Scientist: How does a small protein cover a helical surface where greasy side chains lie right beside charged ones? The target is an RNA polymerase sigma-70 domain-containing protein from Paenibacillus cremeus, and the binder is a 63-residue minibinder.

Target sequence: MNFNCKGSEQMISPNLAHPLSSKELNIMLQDVESNKTKLIEHSLRYVVWVASKYEKYEDIEDLIQIGCIGLIIALHNMEGIGFEQYYYHVKEYVRCEIERYIENKERQKTK

Starting binder: MFDVKEFIKFFNEDSEGMKKLIKKMLKRLKKMKKTAGGKKGELIDELIEIFEKILKRLEEKDN

Predicted starting complex, target first:
Amino acid sequence: MNFNCKGSEQMISPNLAHPLSSKELNIMLQDVESNKTKLIEHSLRYVVWVASKYEKYEDIEDLIQIGCIGLIIALHNMEGIGFEQYYYHVKEYVRCEIERYIENKERQKTK
Amino acid sequence: MFDVKEFIKFFNEDSEGMKKLIKKMLKRLKKMKKTAGGKKGELIDELIEIFEKILKRLEEKDN
Repeated sequence: MNFNCKGSEQMISPNLAHPLSSKELNIMLQDVESNKTKLIEHSLRYVVWVASKYEKYEDIEDLIQIGCIGLIIALHNMEGIGFEQYYYHVKEYVRCEIERYIENKERQKTK
Repeated sequence: MFDVKEFIKFFNEDSEGMKKLIKKMLKRLKKMKKTAGGKKGELIDELIEIFEKILKRLEEKDN
């Protein structure tokens, strides 16, 4: 069940910073440094979405902060990352930082 | 795997929510910076600068 995006354009949400399309990503990834602010702005809602899946473990604002650190780290490690892998790449860094944060806090509680 | 409809659902589609979020993140990042050093501190500095740019842009749109 993965065809809902195929039948029509991955259209931009009208009033919000949308997720970046493949064409937009391809252009921005040609010069990550110049486009870093736009990349972060349009990826921030995605970070919030990823972080929200962990809200039962920690305060959501802490999770989002940690996820944003994961996002900036991902953008410093963009070698070999094309537009097809961008969101997966960001997701892995965001998840890694959040899960590490949760695990470290649980260790502090038990020890 | 990314679904635009789910993304909009979580945000409530209001730029005011985005501005509030960025303001909260800035406050938390500046606090974290006080105890962060080395490479992590540099990344936090970069995030602060970028979020301040985004917030300024969002506040201009609302005016």

Colleague: Every structure and outcome here is computed, with no laboratory measurement behind it. Substitutions are always in the binder, and each variant is compared with the reference, the best design so far.

Scientist: Is the variant with F7E, E13V and R28K predicted to bind more strongly than the start?

Colleague: No, about equally, so the start remains the reference. Position 7 has no steady contact either way, and V13 only grazes target R45. On helix 2, R28 forms salt bridges with target D59, E61 and D62. Lysine keeps only the D62 bridge but adds a backbone hydrogen bond with target Q65.

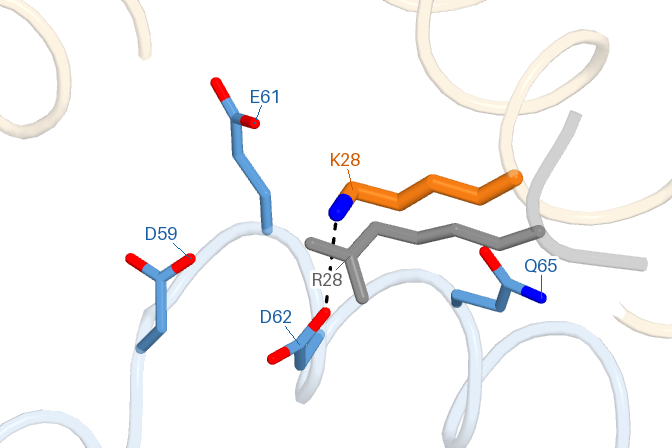
R28K near target D59, E61, D62 and Q65, with the old side chain gray, the new one orange and target residues blue. Each close-up shows one of several predicted models, with close polar atoms joined by dashes; some don't hold up in repeat predictions, and the text doesn't count them.

Scientist: Suppose I introduce L47F. What happens to binding?

Colleague: Predicted binding decreases. Both side chains reach from helix 3 to target C68, I69 and I72, but the pose shifts and binder R28 loses its bridge to target D59. The ring may be too bulky to fit without displacing the binder.

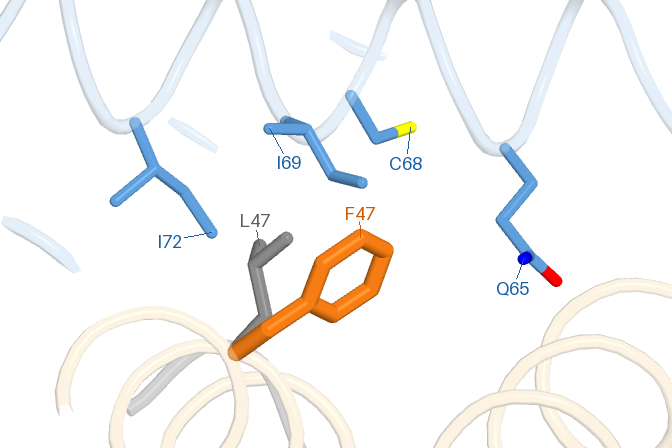
L47F beside target Q65, C68, I69 and I72.

Scientist: Does combining R28K, L29Q and E46P impair binding?

Colleague: Yes, severely in the prediction, which offers no reliable pose. In the reference, L29 brushes target Q65, while E46 pairs with target K36 and hydrogen-bonds to H76. Proline would forfeit those bonds and could distort helix 3, though its effect isn't isolated.

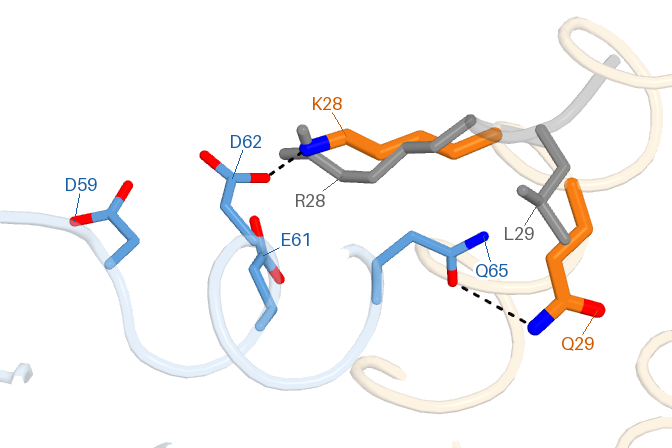
R28K and L29Q with target D59, E61, D62 and Q65.

Scientist: Is F7V expected to make a stronger binder?

Colleague: No, an equivalent one. F7 on helix 1 has no consistent partner, and valine only skims target V48. Binder F11 gains contacts with target R45 and W49, to no clear benefit.

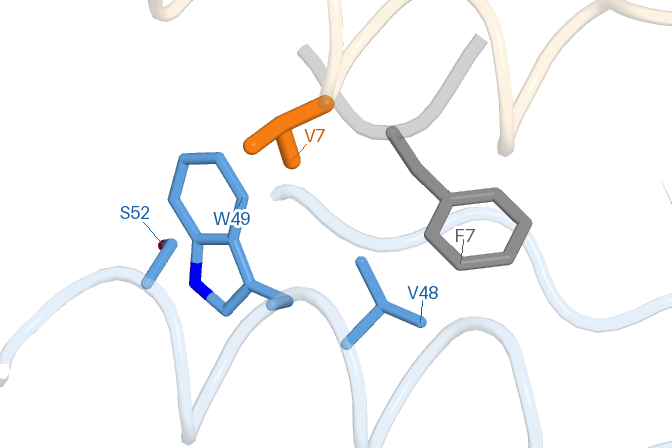
F7V near target V48, W49 and S52, with the old binder laid onto the new pose.

Scientist: What happens with L43Q?

Colleague: Modelled binding decreases. L43 on helix 3 rests against target I72, I73 and H76, and glutamine keeps only the isoleucines. A polar amide probably suits that greasy patch less well.

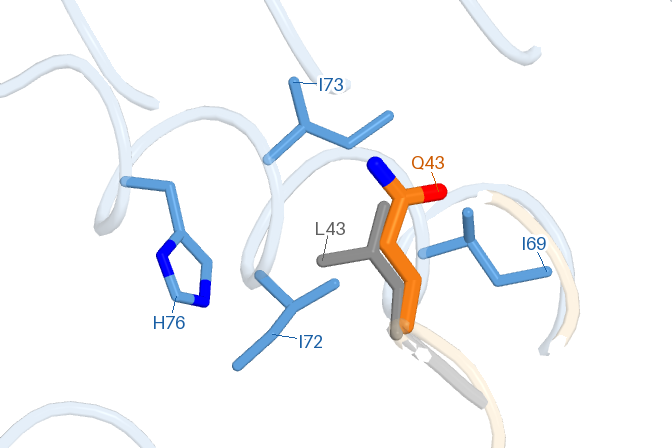
L43Q beside target I69, I72, I73 and H76.

Scientist: Does L29F impair binding?

Colleague: No, it improves predicted binding and joins the reference. Leucine on helix 2 hardly reaches target Q65, whereas phenylalanine lies against Q65, C68 and I69. The ring seems to fill unused space, although binder L47 gives up its contact with target C68.

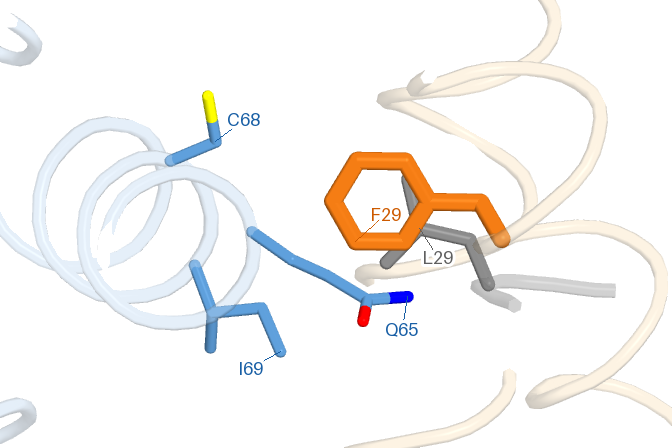
L29F beside target Q65, C68 and I69.

Scientist: Is the K53E variant predicted to beat this reference?

Colleague: No, it's equivalent and isn't kept. K53 on helix 3 scarcely meets target T37, while glutamate packs against it and forms a hydrogen bond. That bond may merely replace one with water.

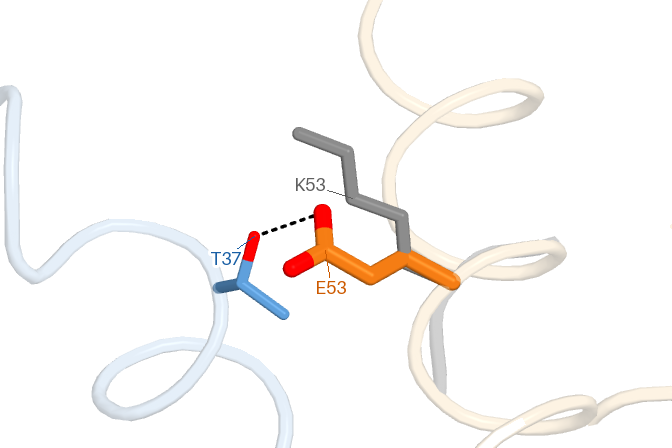
K53E beside target T37.

Scientist: Suppose I introduce F11M, M18F and M25Y together?

Colleague: Predicted binding increases, and all three are carried forward. On helix 1, M11 covers target L44, R45 and V48, where the reference's F11 meets only R45. On helix 2, F18 adds target E41 to L44, and Y25 adds target E61 to I64 and Q65. The pose shifts, bringing binder F2 and V4 onto target V48, while a few contacts elsewhere lapse. Broader packing may explain the gain, but no single substitution can take the credit.

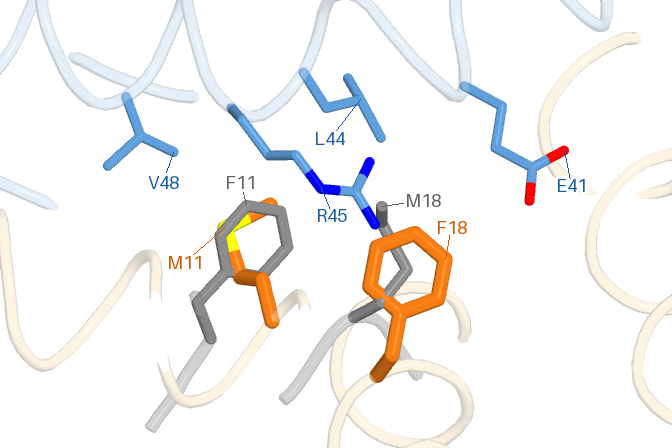
F11M and M18F with target E41, L44, R45 and V48.

Scientist: Does R28Y impair binding?

Colleague: Yes, according to the prediction. Arginine bridges to target E61 and D62 and hydrogen-bonds to Q65, whereas tyrosine merely leans on Q65. Losing a positive charge beside this acidic cluster is the likely cost.

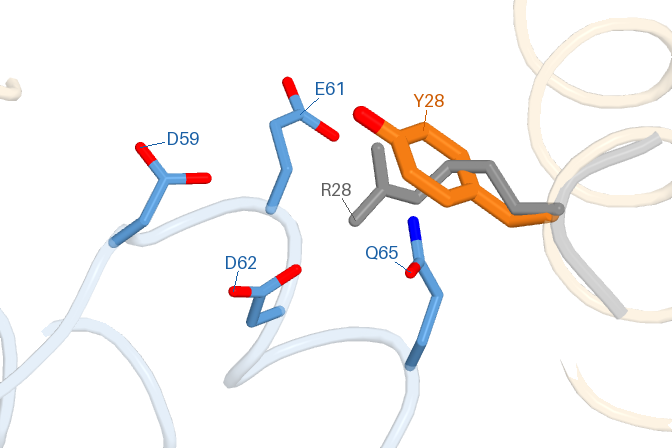
R28Y near target D59, E61, D62 and Q65.

Scientist: Is the variant with V4A, I8V and E46L expected to be stronger?

Colleague: No, far weaker, with no dependable pose. In the reference, V4 on helix 1 covers target V48, W49 and S52, and I8 covers target L16, R45 and W49. Both side chains shrink, and leucine cannot reproduce E46's polar bonds to target K36 and H76. Any of these could contribute.

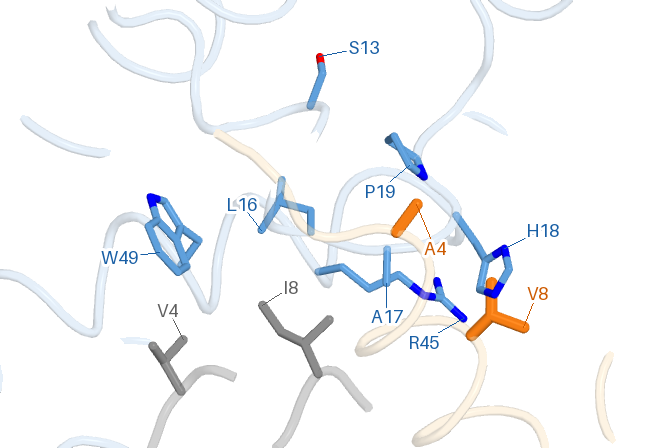
I8V and V4A near target L16, A17, R45 and W49, with the variant laid onto the earlier design's pose.

Scientist: What happens to binding with N12K?

Colleague: It's predicted to fall sharply. N12 on helix 1 hydrogen-bonds to target R45, while lysine only lies against it. Binder F2 and V4 also lose target V48. Placing two positive charges together plausibly unsettles this end of the binder.

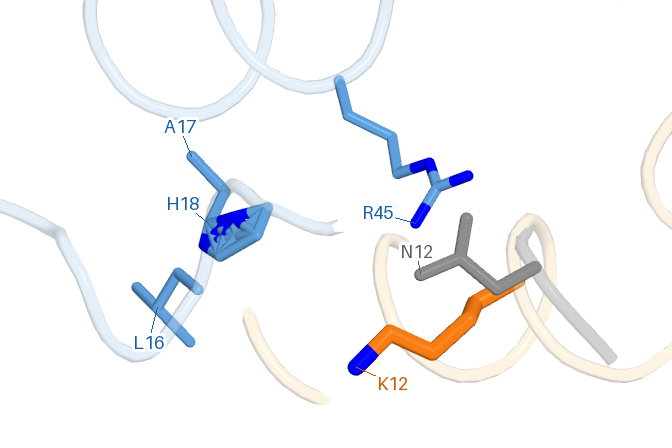
N12K near target L16, A17, H18 and R45.

Scientist: Does Y25N impair binding?

Colleague: Yes, modelled binding is impaired. Tyrosine spans target E61, I64 and Q65, but the shorter asparagine just grazes the last two. Binder F2 and V4 again lose target V48, suggesting that packing here helps position distant contacts.

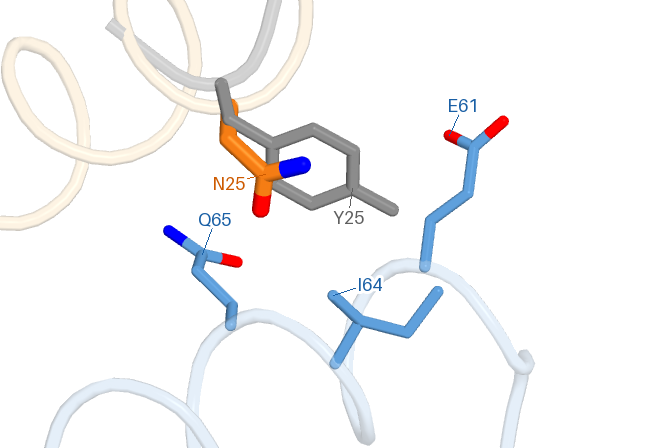
Y25N beside target E61, I64 and Q65.

Scientist: Is the variant with F18M, K24F and Y25M predicted to be stronger?

Colleague: No, weaker. Restoring the methionines costs position 18 its contact with target E41 and position 25 its contact with target E61. F24 still touches E61 but lacks lysine's salt bridge. Binder F2 and V4 lose target V48 too, and the three effects can't be separated.

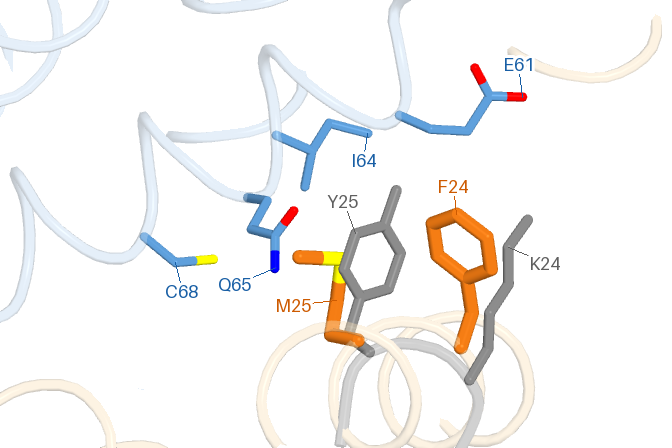
Y25M and K24F with target E61, I64, Q65 and C68.

Scientist: Suppose I introduce E13G, I22L and K53E?

Colleague: Predicted binding drops steeply, and the contacts explain little of it. Position 13 still has no steady partner, position 22 still brushes target L44, and E53 gains its hydrogen bond to target T37. Elsewhere, binder F2 loses target S52 and M11 loses target V48. Glycine might loosen helix 1, or L22 might alter the binder's internal packing.

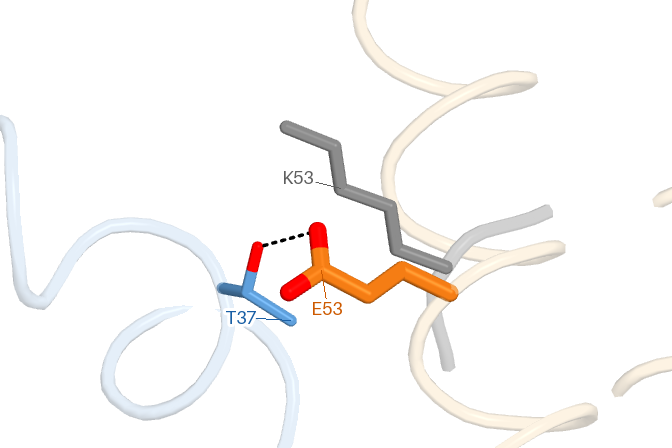
K53E, one of this variant's substitutions, beside target T37.

Scientist: Does R28K alone impair binding?

Colleague: No, predicted binding is left intact, and the reference keeps arginine. Lysine drops the salt bridge to target E61 but retains the one to D62 and the backbone hydrogen bond with Q65. Set against tyrosine, this suggests that charge matters more than which basic residue supplies it.

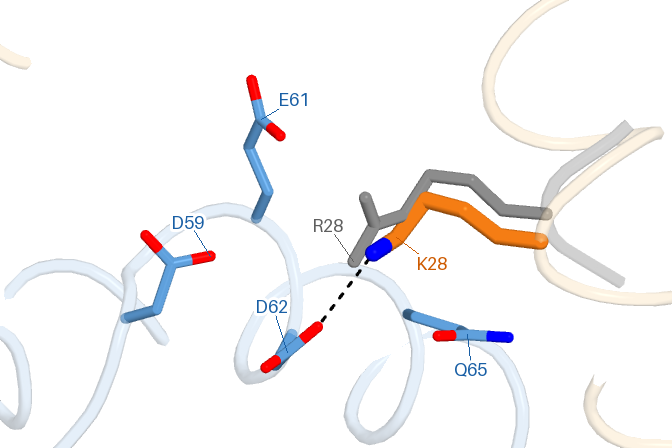
R28K near target D59, E61, D62 and Q65.

Scientist: Is V4S expected to strengthen binding?

Colleague: No, to weaken it greatly. Valine nestles against target V48, W49 and S52, while serine only skims V48 and S52. Binder F2 and M11 lose target V48 as well, so this small hydrophobic side chain may anchor a larger cluster.

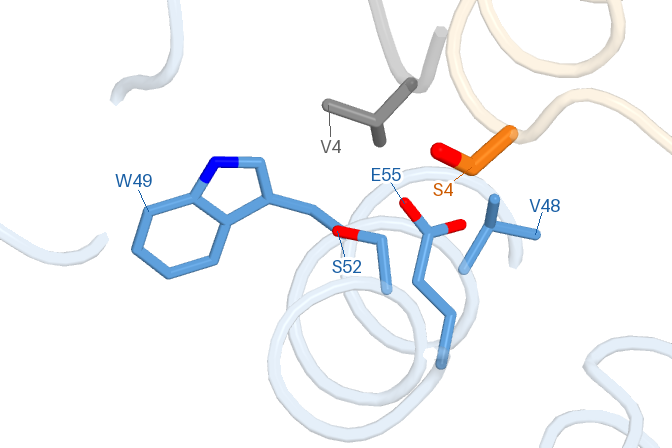
V4S near target V48, W49, S52 and E55.

Scientist: What happens with M11I?

Colleague: Computed binding decreases. Methionine lies across target L44, R45 and V48, whereas isoleucine hardly reaches R45. Both are hydrophobic, so shape is the likely cause: isoleucine branches near the backbone and extends less far than methionine or the original phenylalanine.

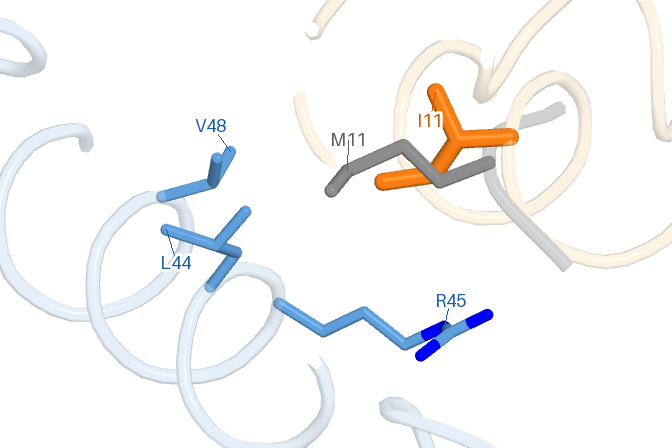
M11I beside target L44, R45 and V48.

Scientist: Does K53E alone impair binding of the current reference?

Colleague: No, predicted binding holds steady, and the reference is unchanged. A glancing contact with target T37 again becomes a hydrogen bond. This points to E13G, I22L or the combination as the source of the earlier steep drop.

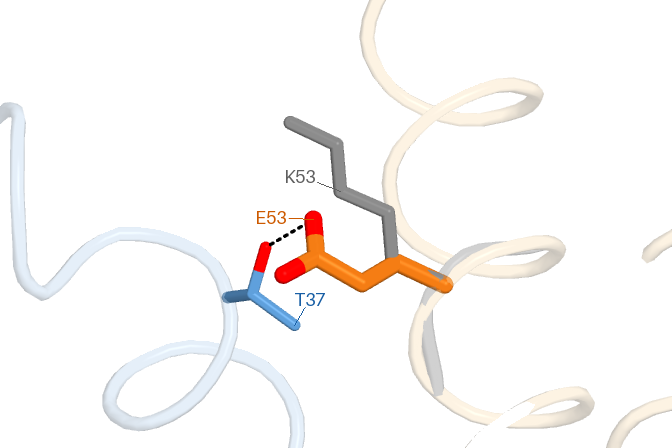
K53E beside target T37.

Scientist: Which design is best overall?

Colleague: The one carrying F11M, M18F, M25Y and L29F. It's predicted to bind far better than the start, with a confidently modelled interface.

Final binder: MFDVKEFIKFMNEDSEGFKKLIKKYLKRFKKMKKTAGGKKGELIDELIEIFEKILKRLEEKDN

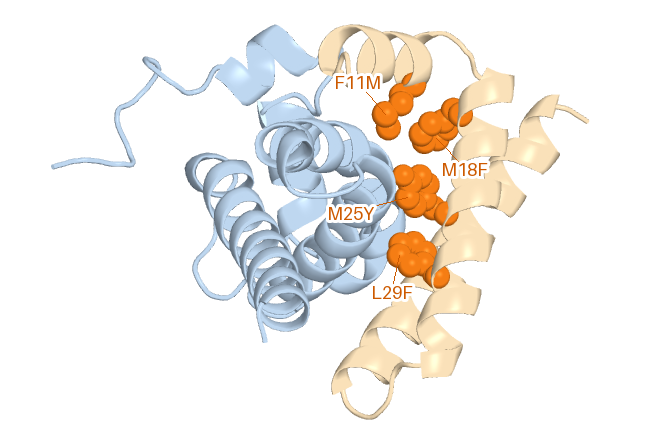
The final complex, with the target pale blue, the binder pale orange and side chains that differ from the start as orange spheres.

Scientist: So what does this target want from a binder?

Colleague: The predictions favor fitted hydrophobic packing with polar partners alongside. On helix 1, that means valine at 4 against target V48 and W49, a long nonpolar side chain at 11 across target L44 and V48, and a neutral hydrogen-bonding residue at 12 for target R45.

On helix 2, they favor phenylalanine at 29 over target Q65 and C68, and a positive charge at 28 facing target E61 and D62. The aromatics at 18 and 25 belong here too, though their advantage over methionine appears only in combinations. On helix 3, leucines at 43 and 47 suit the patch around target I72. Binder E46 pairs with target K36, and both variants replacing it fare very badly, though each carries other substitutions.

The predictions argue against small polar residues at 4 or 25, isoleucine at 11, lysine at 12, tyrosine at 28, glutamine at 43 and phenylalanine at 47. They seem to reward extra bulk where it reaches more of the target, as at 29, and to penalize it where the existing side chain already fits, as at 47.